The target, a protein of the polyketide cyclase / dehydrase and lipid transport family: MVRITNTIDIEAPAERVYSVLRALDAYPSWLKHSTVYRGTSAPVAQSGPSPRYEDSTMVGRMRGEIVEDVPARALQFHQRTASGSLDAGIRYELGAAGAGTRLTRTGELTTHGILRLAQPMLVRMAAAESKRMMTSLKAHLESGG

The starting design, a 63-residue minibinder: NDLSLLAAFLSTVREILRYAKKRGLSKKETRRMVEMLVELFKYIEEVEREDDDGFEYEIEEDD

Folding the sequences together gives this model.
């Protein structure tokens, strides 16, 4: 298991940061595709105990769910490939940074099977995606969005 | 840094080639795996080259 922790300060209230992260169906409006990330889909209405989504990625489709949801304070996702080759836990913590928000993202990745062979590159991939995503989020929130 | 990413890339290519030989993968299958790794390498280089004040990260490995 590999843990990647990232922190960034965003000049926006925690409620706004949380709302953008939580709006699973609205990611296409601000998070562009990359070599690794190909989109997030989620139904507008869901039945069942946890909201679900699907990420399309370079390593395959990953089915995910929200496993912790504390408005404006914490949001946690858990997702995995259908093959079981990659398991990822992603937790956001929102704290104060003056009038803005200090956002901490913790990713916990576990590789199995063939992806274990590429783990050094997958770790760098995950770090790069975290940087791109969090930077895009900051720019979106701070540009009046 | 650039050298550590290159080292990770080359190590992964070596493991992919070893796997392909051991499992009898076709040349086409092996090429596709390496091509994906090359695209990933280019992408990581691009993202890591960007300056980003205030973005901090840390990586820990268990097991």
């Amino acid at each position: 298991m590999v843990r990647i922790t990232n922190t960034i300060d965003i000049e926006a209230p925690a409620e706004r940061v949380y709302s953008v992260l939580r709006a699973l169906d609205a990611y296409p409006s601000w998070l562009k595709h990359s070599t690794v990330y190909r989109g997030t889909s989620a139904p507008v209405a869901q039945s069942g105990p946890s909201p679900r989504y699907e990420d399309s990625t370079m390593v395959g489709r990953m089915r995910g769910e929200i496993v912790e949801d504390v408005p404006a304070r914490a949001l946690q996702f858990h997702q995995r490939t259908a093959s079981g080759s990659l398991d990822a836990g992603i937790r956001y913590e929102l704290g104060a940074a003056g009038a803005g928000t200090r956002l901490t993202r913790t990713g916990e990745l576990t590789t199995h099977g063939i992806l274990r062979l590429a783990q050094p590159m997958l770790v760098r991939m995950a770090a790069a995606e975290s940087k791109r995503m969090m930077t895009s989020l900051k720019a979106h929130l701070e540009s009046g969005g | 840094n650039d050298l550590s990413l290159l080292a990770a890339f080359l190590s992964t290519v070596r493991e992919i080639l070893r796997y392909a030989k051991k499992r009898g993968l076709s040349k086409k299958e092996t090429r596709r795996m390496v091509e994906m790794l090359v695209e990933l390498f280019k992408y990581i280089e691009e993202v890591e080259r960007e300056d980003d004040d205030g973005f901090e990260y840390e990586i820990e490995e268990d097991d």

The site has two parts. The binder's two helices lie against a helical stretch of the target, covering a hydrophobic patch around Leu117, Met121 and Met125 and reaching the charged Arg124, Glu129, Lys131 and Arg132. A binder loop then leads into a strand that pairs with the target's N-terminal strand. All structures here are computed, and each mutation's effect is inferred from the predicted interface rather than measured.

## Variant 1: Y57T

Here Y57T is examined, and predicted binding is enhanced by it. On the binder's strand, Tyr57 rests against target Asn6, whereas threonine hydrogen-bonds to it. A short, polar, strand-favoring side chain probably suits this amide neighbor better. The variant becomes the working design.

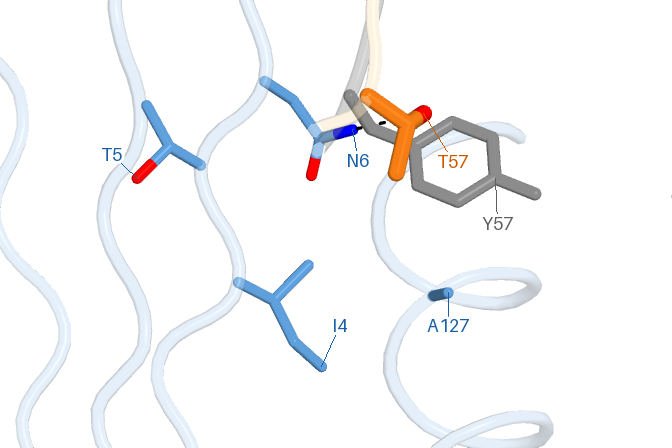
Y57T beside target Ile4, Thr5 and Asn6, with the old side chain gray, the new one orange and target residues blue. Here and below, any dashes link polar atoms that lie close in one sampled model; the discussion ignores those that don't recur across predictions.

## Variant 2: F55I

F55I renders the binder neither more nor less potent in predicted binding. From the binder's loop, isoleucine reaches target Asn6, Ile8, Lys131 and Met134 just as phenylalanine does, so the ring appears dispensable. The mutation is not kept.

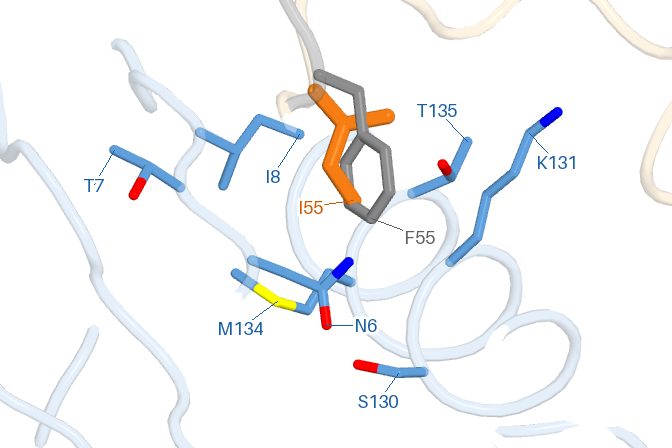
F55I among target Asn6, Ile8, Lys131 and Met134.

## Variant 3: E15K, F55I, E61S

Carrying E15K, F55I and E61S, the binder is predicted to match the working design, which stays unchanged. Binder residue 15 meets target Leu117 with either charge, suggesting that the contact uses its carbon stem. Binder Ile55 trades target Met134 for Thr135, and binder Ser61 only grazes target Val2.

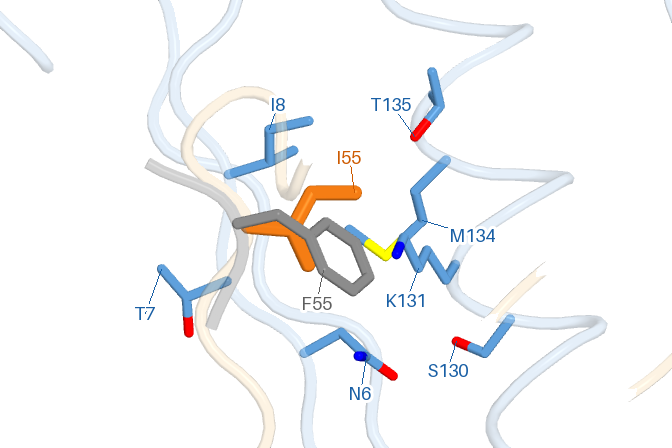
F55I near target Asn6, Ile8, Lys131 and Thr135.

## Variant 4: F9V, V47W, D52R

With F9V, V47W and D52R, predicted engagement fades sharply, and the variant is dropped. All three positions keep their partners. Binder Trp47 additionally reaches target Arg132, while binder Ala8 leaves target Pro120. The bulky indole may disturb the seating of the helices, but the contacts do not clearly explain so large a loss.

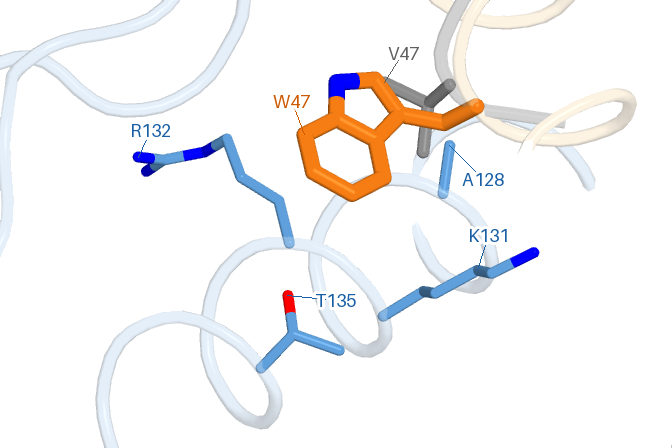
V47W beside target Ala128, Lys131 and Arg132.

## Variant 5: E15F, M36L, V47Q

Here E15F, M36L and V47Q are examined, and modelled binding is unaffected. Binder Phe15 spreads beyond target Leu117 to Ile114, Leu115 and Ala118. Binder Leu36 keeps target Met58, and binder Gln47 keeps target Ala128. The added hydrophobic contact may be offset as binder Phe9 and Thr12 leave target Met121. None of the mutations is retained.

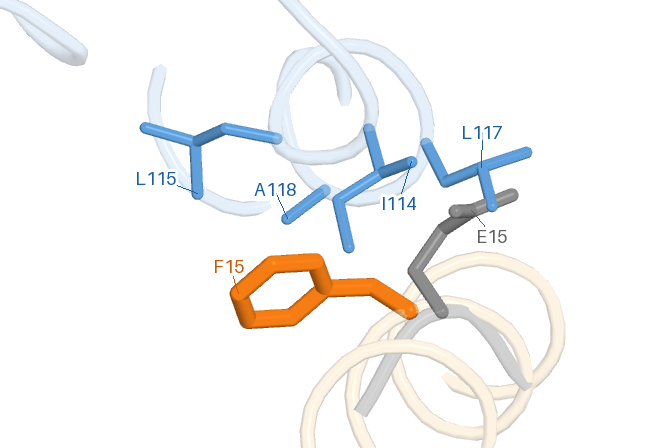
E15F near target Ile114, Leu115, Leu117 and Ala118, with the old binder laid onto the new pose.

## Variant 6: T12I

T12I is predicted to render the binder far less potent, so threonine stays. Both residues reach from the first helix to target Ala118 and Met121, but contacts rearrange elsewhere. Some form, while binder Leu5, Ala8 and Val47 lose their packing against target Met121, Pro120 and Lys131, respectively. Isoleucine may be too large for this spot despite its hydrophobic surroundings.

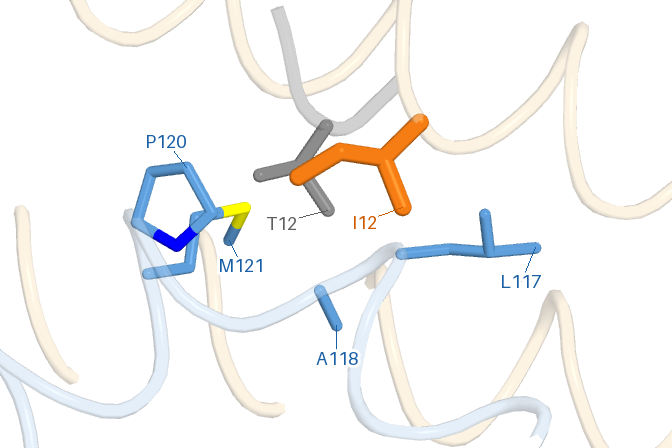
T12I beside target Ala118, Pro120 and Met121.

## Variant 7: L5Y, Y43W, I59Q

Carrying L5Y, Y43W and I59Q, the binder forms a much weaker predicted interaction than the working design and is set aside. Tyr43, on the binder's second helix, lies against target Ser34, Thr35 and Val36 and hydrogen-bonds to target Glu129 and Arg132. Tryptophan keeps the loop contacts but loses those bonds. Binder Gln59 also loosens from target Ile4 and Val123, while binder Tyr5 keeps leucine's partners. The missing hydroxyl at position 43 is a plausible cause, though it is not isolated.

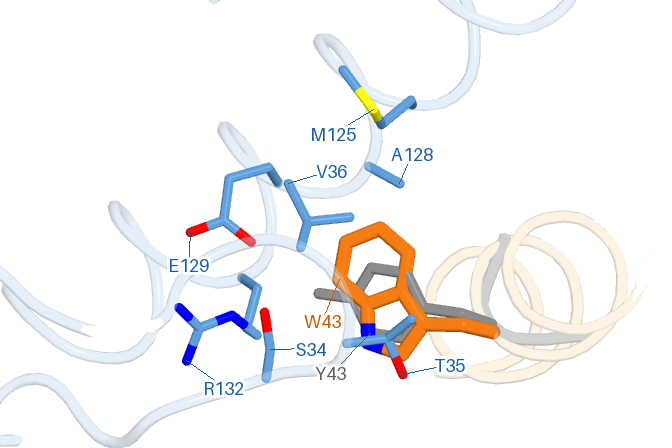
Y43W among target Ser34, Val36, Glu129 and Arg132.

## Variant 8: E60D

The E60D variant's engagement is expected to remain steady. The shorter aspartate loses the salt bridge to target Arg3 but keeps the backbone hydrogen bond, suggesting that strand pairing suffices here. The working design keeps glutamate.

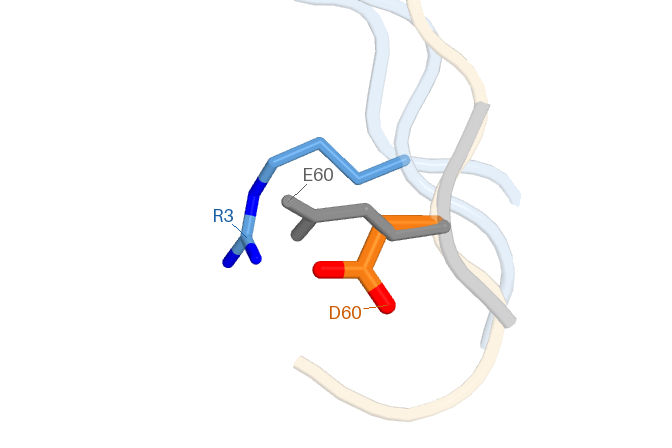
E60D beside target Arg3.

## Variant 9: A8V, M36V, E58L

Here A8V, M36V and E58L are examined, and computed binding is essentially unchanged. Binder Val8 touches target Met121 as well as Pro120, and binder Val36 still meets target Met58. Binder Leu58 keeps its pairing with target Thr5, which uses only backbone atoms. The mutations are not carried forward.

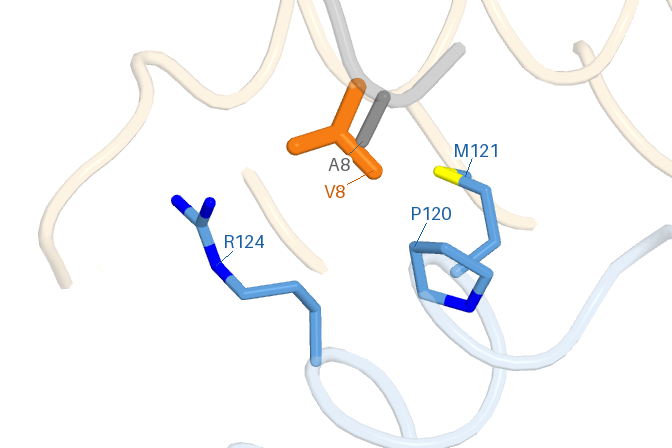
A8V near target Pro120, Met121 and Arg124.

## Variant 10: F9L

F9L leaves predicted potency about where it is and is not adopted. Leucine preserves the contact with target Met121, although binder Leu5 loses its own. An aliphatic side chain seems adequate against this flexible methionine.

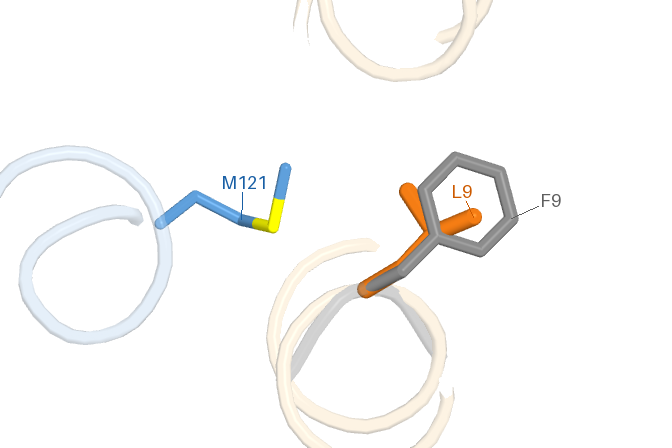
F9L beside target Met121.

## Variant 11: V47F, E48M, E60K

Carrying V47F, E48M and E60K, the binder is modelled to interact far more weakly than the working design, which stands. Binder Phe47 lies against target Arg132 instead of Ala128 and Lys131. Binder Met48 and Lys60 give up salt bridges to target Arg124 and Arg3, respectively. Since E60D sheds the Arg3 bridge harmlessly, suspicion falls on bulk at 47, the lost Arg124 bridge or the new positive charge at 60.

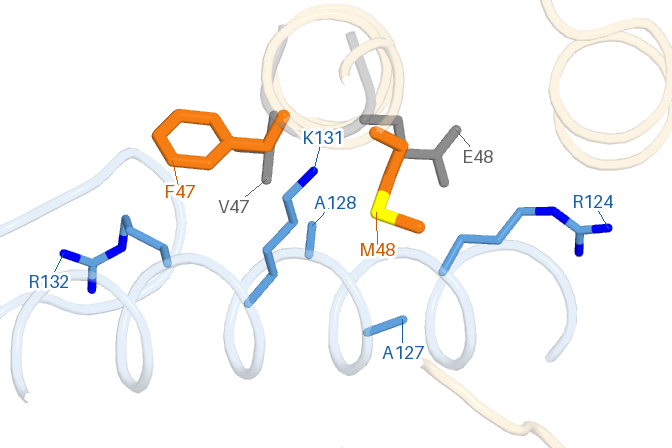
V47F and E48M near target Arg124, Ala128, Lys131 and Arg132.

## Variant 12: L5W, Y43L, I59M

With L5W, Y43L and I59M, predicted engagement falls steeply, and the variant is discarded. No reliable placement emerges, so new contacts cannot be read. Leucine cannot make binder Tyr43's side-chain bonds to target Glu129 and Arg132, which echoes variant 7, but the same two other positions change again.

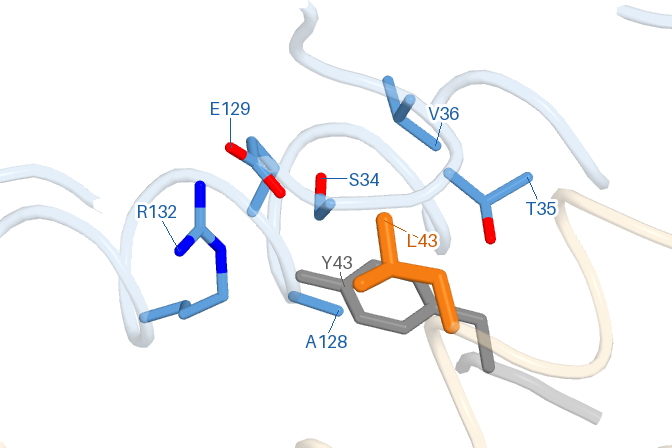
Y43L with target Ser34, Val36, Glu129 and Arg132.

## Variant 13: F55Q, I59V, E60A

Here F55Q, I59V and E60A are examined. Predicted binding is unaffected, and the working design stays. Binder Gln55 leaves target Met134 but hydrogen-bonds to Asn6, Thr135 and the Lys131 backbone, perhaps in compensation. Binder Val59 keeps target Ile4 while losing Val123, and binder Ala60 pairs with target Arg3 through its backbone alone.

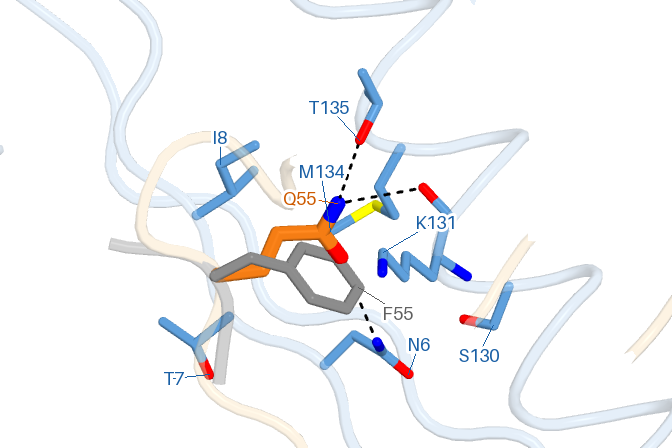
F55Q among target Asn6, Ile8, Lys131 and Thr135.

## Variant 14: L40R

L40R renders the binder far less potent in the prediction and is rejected. Leu40, on the binder's second helix, nestles among target Met58, Met121 and Met125. The arginine variant has no dependable pose, probably because burying a long, charged side chain among methionines is costly.

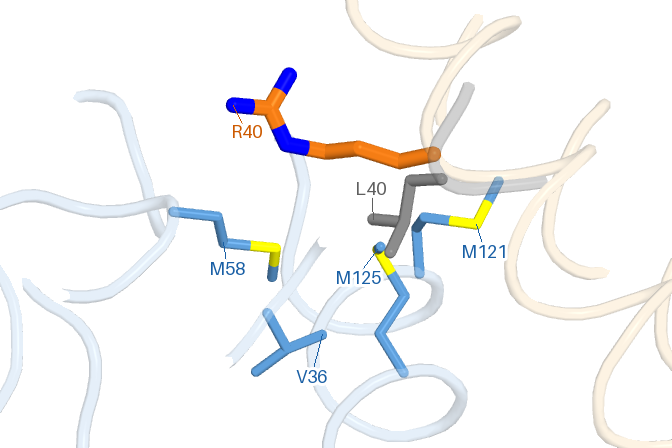
L40R with target Val36, Met58, Met121 and Met125.

## Variant 15: M36A

Carrying M36A, the binder forms a predicted interaction that matches that of the working design. Alanine all but loses methionine's contact with target Met58, so that contact appears to contribute little. The mutation is not kept.

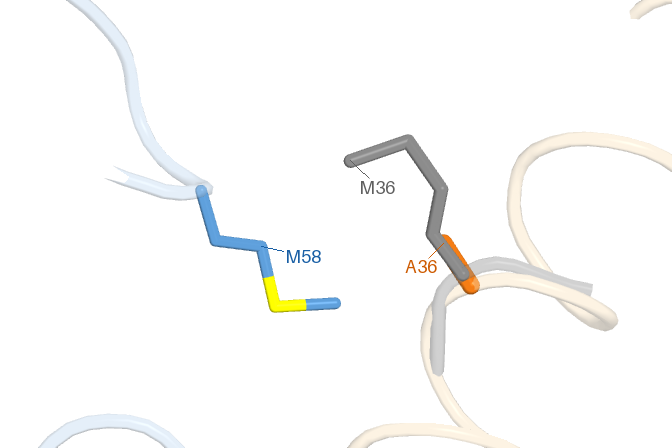
M36A beside target Met58.

## Variant 16: L5D, Y43E, G54Y

With L5D, Y43E and G54Y, modelled engagement fades greatly, and the variant is dropped. Its pose is too uncertain to interpret. Aspartate puts a charge where binder Leu5 covers target Met121, and binder Glu43 could repel target Glu129. Tyrosine also adds bulk at binder position 54, where glycine just brushes target Thr7 and Ile8. Any of these could contribute.

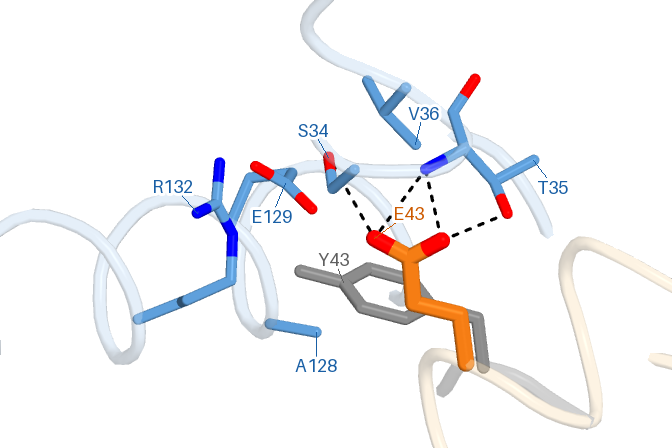
Y43E with target Thr35, Val36, Glu129 and Arg132.

## Variant 17: I44V, D52G, F55I

Here I44V, D52G and F55I are examined, and predicted binding is enhanced. Binder Val44 keeps target Arg124 but releases Met125. Binder Gly52 largely withdraws from target Lys131 and Thr135, while neighboring binder Asp53 now reaches target Lys138. Binder Ile55 keeps phenylalanine's partners.

Because F55I alone is neutral, the gain probably involves I44V, D52G or the combination; glycine may let the loop settle more comfortably. All three mutations enter the working design.

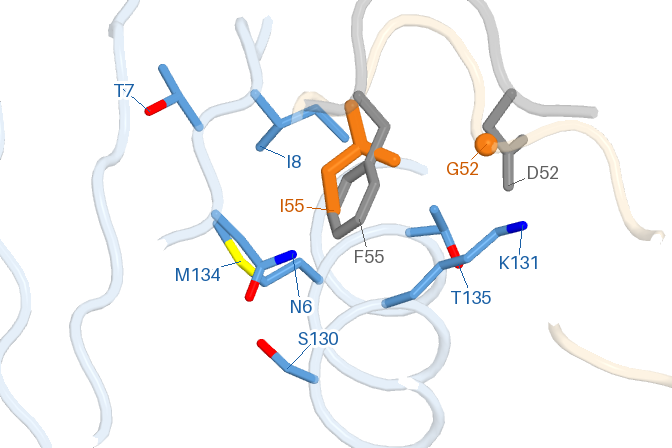
F55I and D52G near target Ile8, Lys131, Met134 and Thr135.

## Variant 18: S4A, G24R, E39R

S4A, G24R and E39R are predicted to render the binder far less potent than the new working design and are not kept. No trustworthy pose results. Alanine removes the hydroxyl with which binder Ser4 bonds to target Arg124. Binder Gly24 has no steady target contact and binder Glu39 only skims target Thr35, so the arginines might act through the binder's fold or charge. The cause remains unresolved.

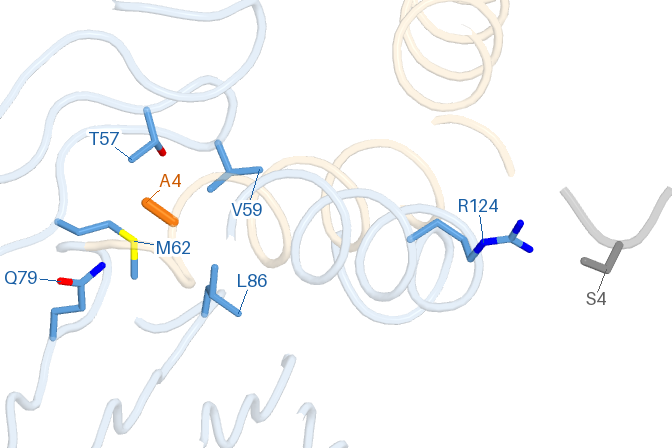
S4A with target Thr57, Val59 and Arg124, the variant laid onto the earlier design's pose.

## Variant 19: S4A, Y19A, A20Y

Carrying S4A, Y19A and A20Y, the binder forms a much weaker computed interaction than the working design and is set aside. The pose shifts, taking binder residue 4 from target Arg124 to Tyr37 and Glu129. Binder Ala19 loses tyrosine's hold on target Ile114 and Leu117, binder Tyr20 finds no steady partner, and binder Leu5 and Ala8 lose their former contacts. The first helix may have lost anchors at both ends, though no mutation is tested alone.

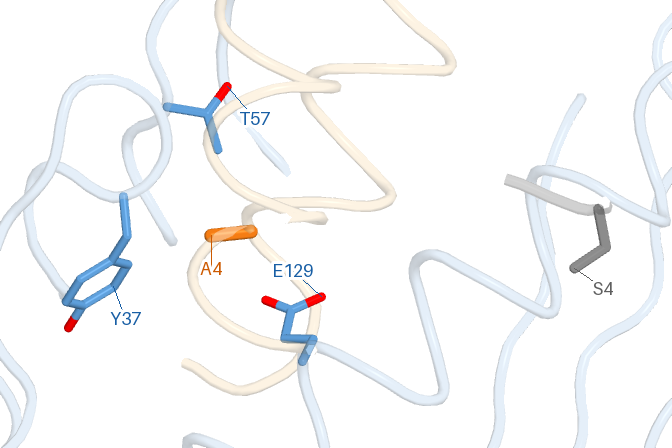
S4A near target Tyr37, Thr57 and Glu129, with the old binder laid onto the new pose.

## The final design and what the target wants

The best design by prediction is variant 17, carrying I44V, D52G, F55I and Y57T relative to the start: NDLSLLAAFLSTVREILRYAKKRGLSKKETRRMVEMLVELFKYVEEVEREDGDGIETEIEEDD

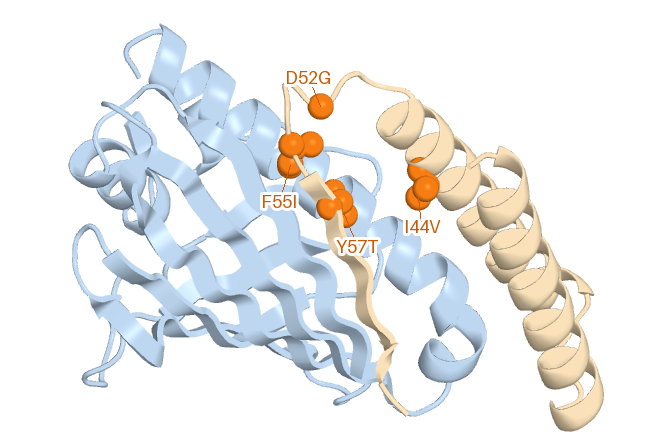
The final complex, with the target pale blue, the binder pale orange and side chains that differ from the start as orange spheres.

The predictions favor close-fitting, largely hydrophobic cover over the target's methionine patch. The clearest evidence is for leucine over arginine at binder position 40 and threonine over the larger isoleucine at 12. Binder Leu5, Tyr19 and Leu37 extend that cover. Around it, the predictions appear to favor polar partners: binder Tyr43 for target Glu129 and Arg132, and binder Ser4 and Glu48 for target Arg124. That evidence comes only from combined mutations.

Along the binder's strand, they favor intact backbone pairing and a threonine at 57 to bond with target Asn6. A branched hydrophobic residue at 59 suits target Ile4. Binder Val44, Gly52 and Ile55 are favored as a set, while positions 15, 36, 55 and 60 accept varied side chains.

Above all, the predictions argue against burying a charge at binder position 40 or adding bulk at 12. More tentatively, they disfavor large aromatics at 47, replacing binder Tyr43, and stripping the contacts at either end of the first helix.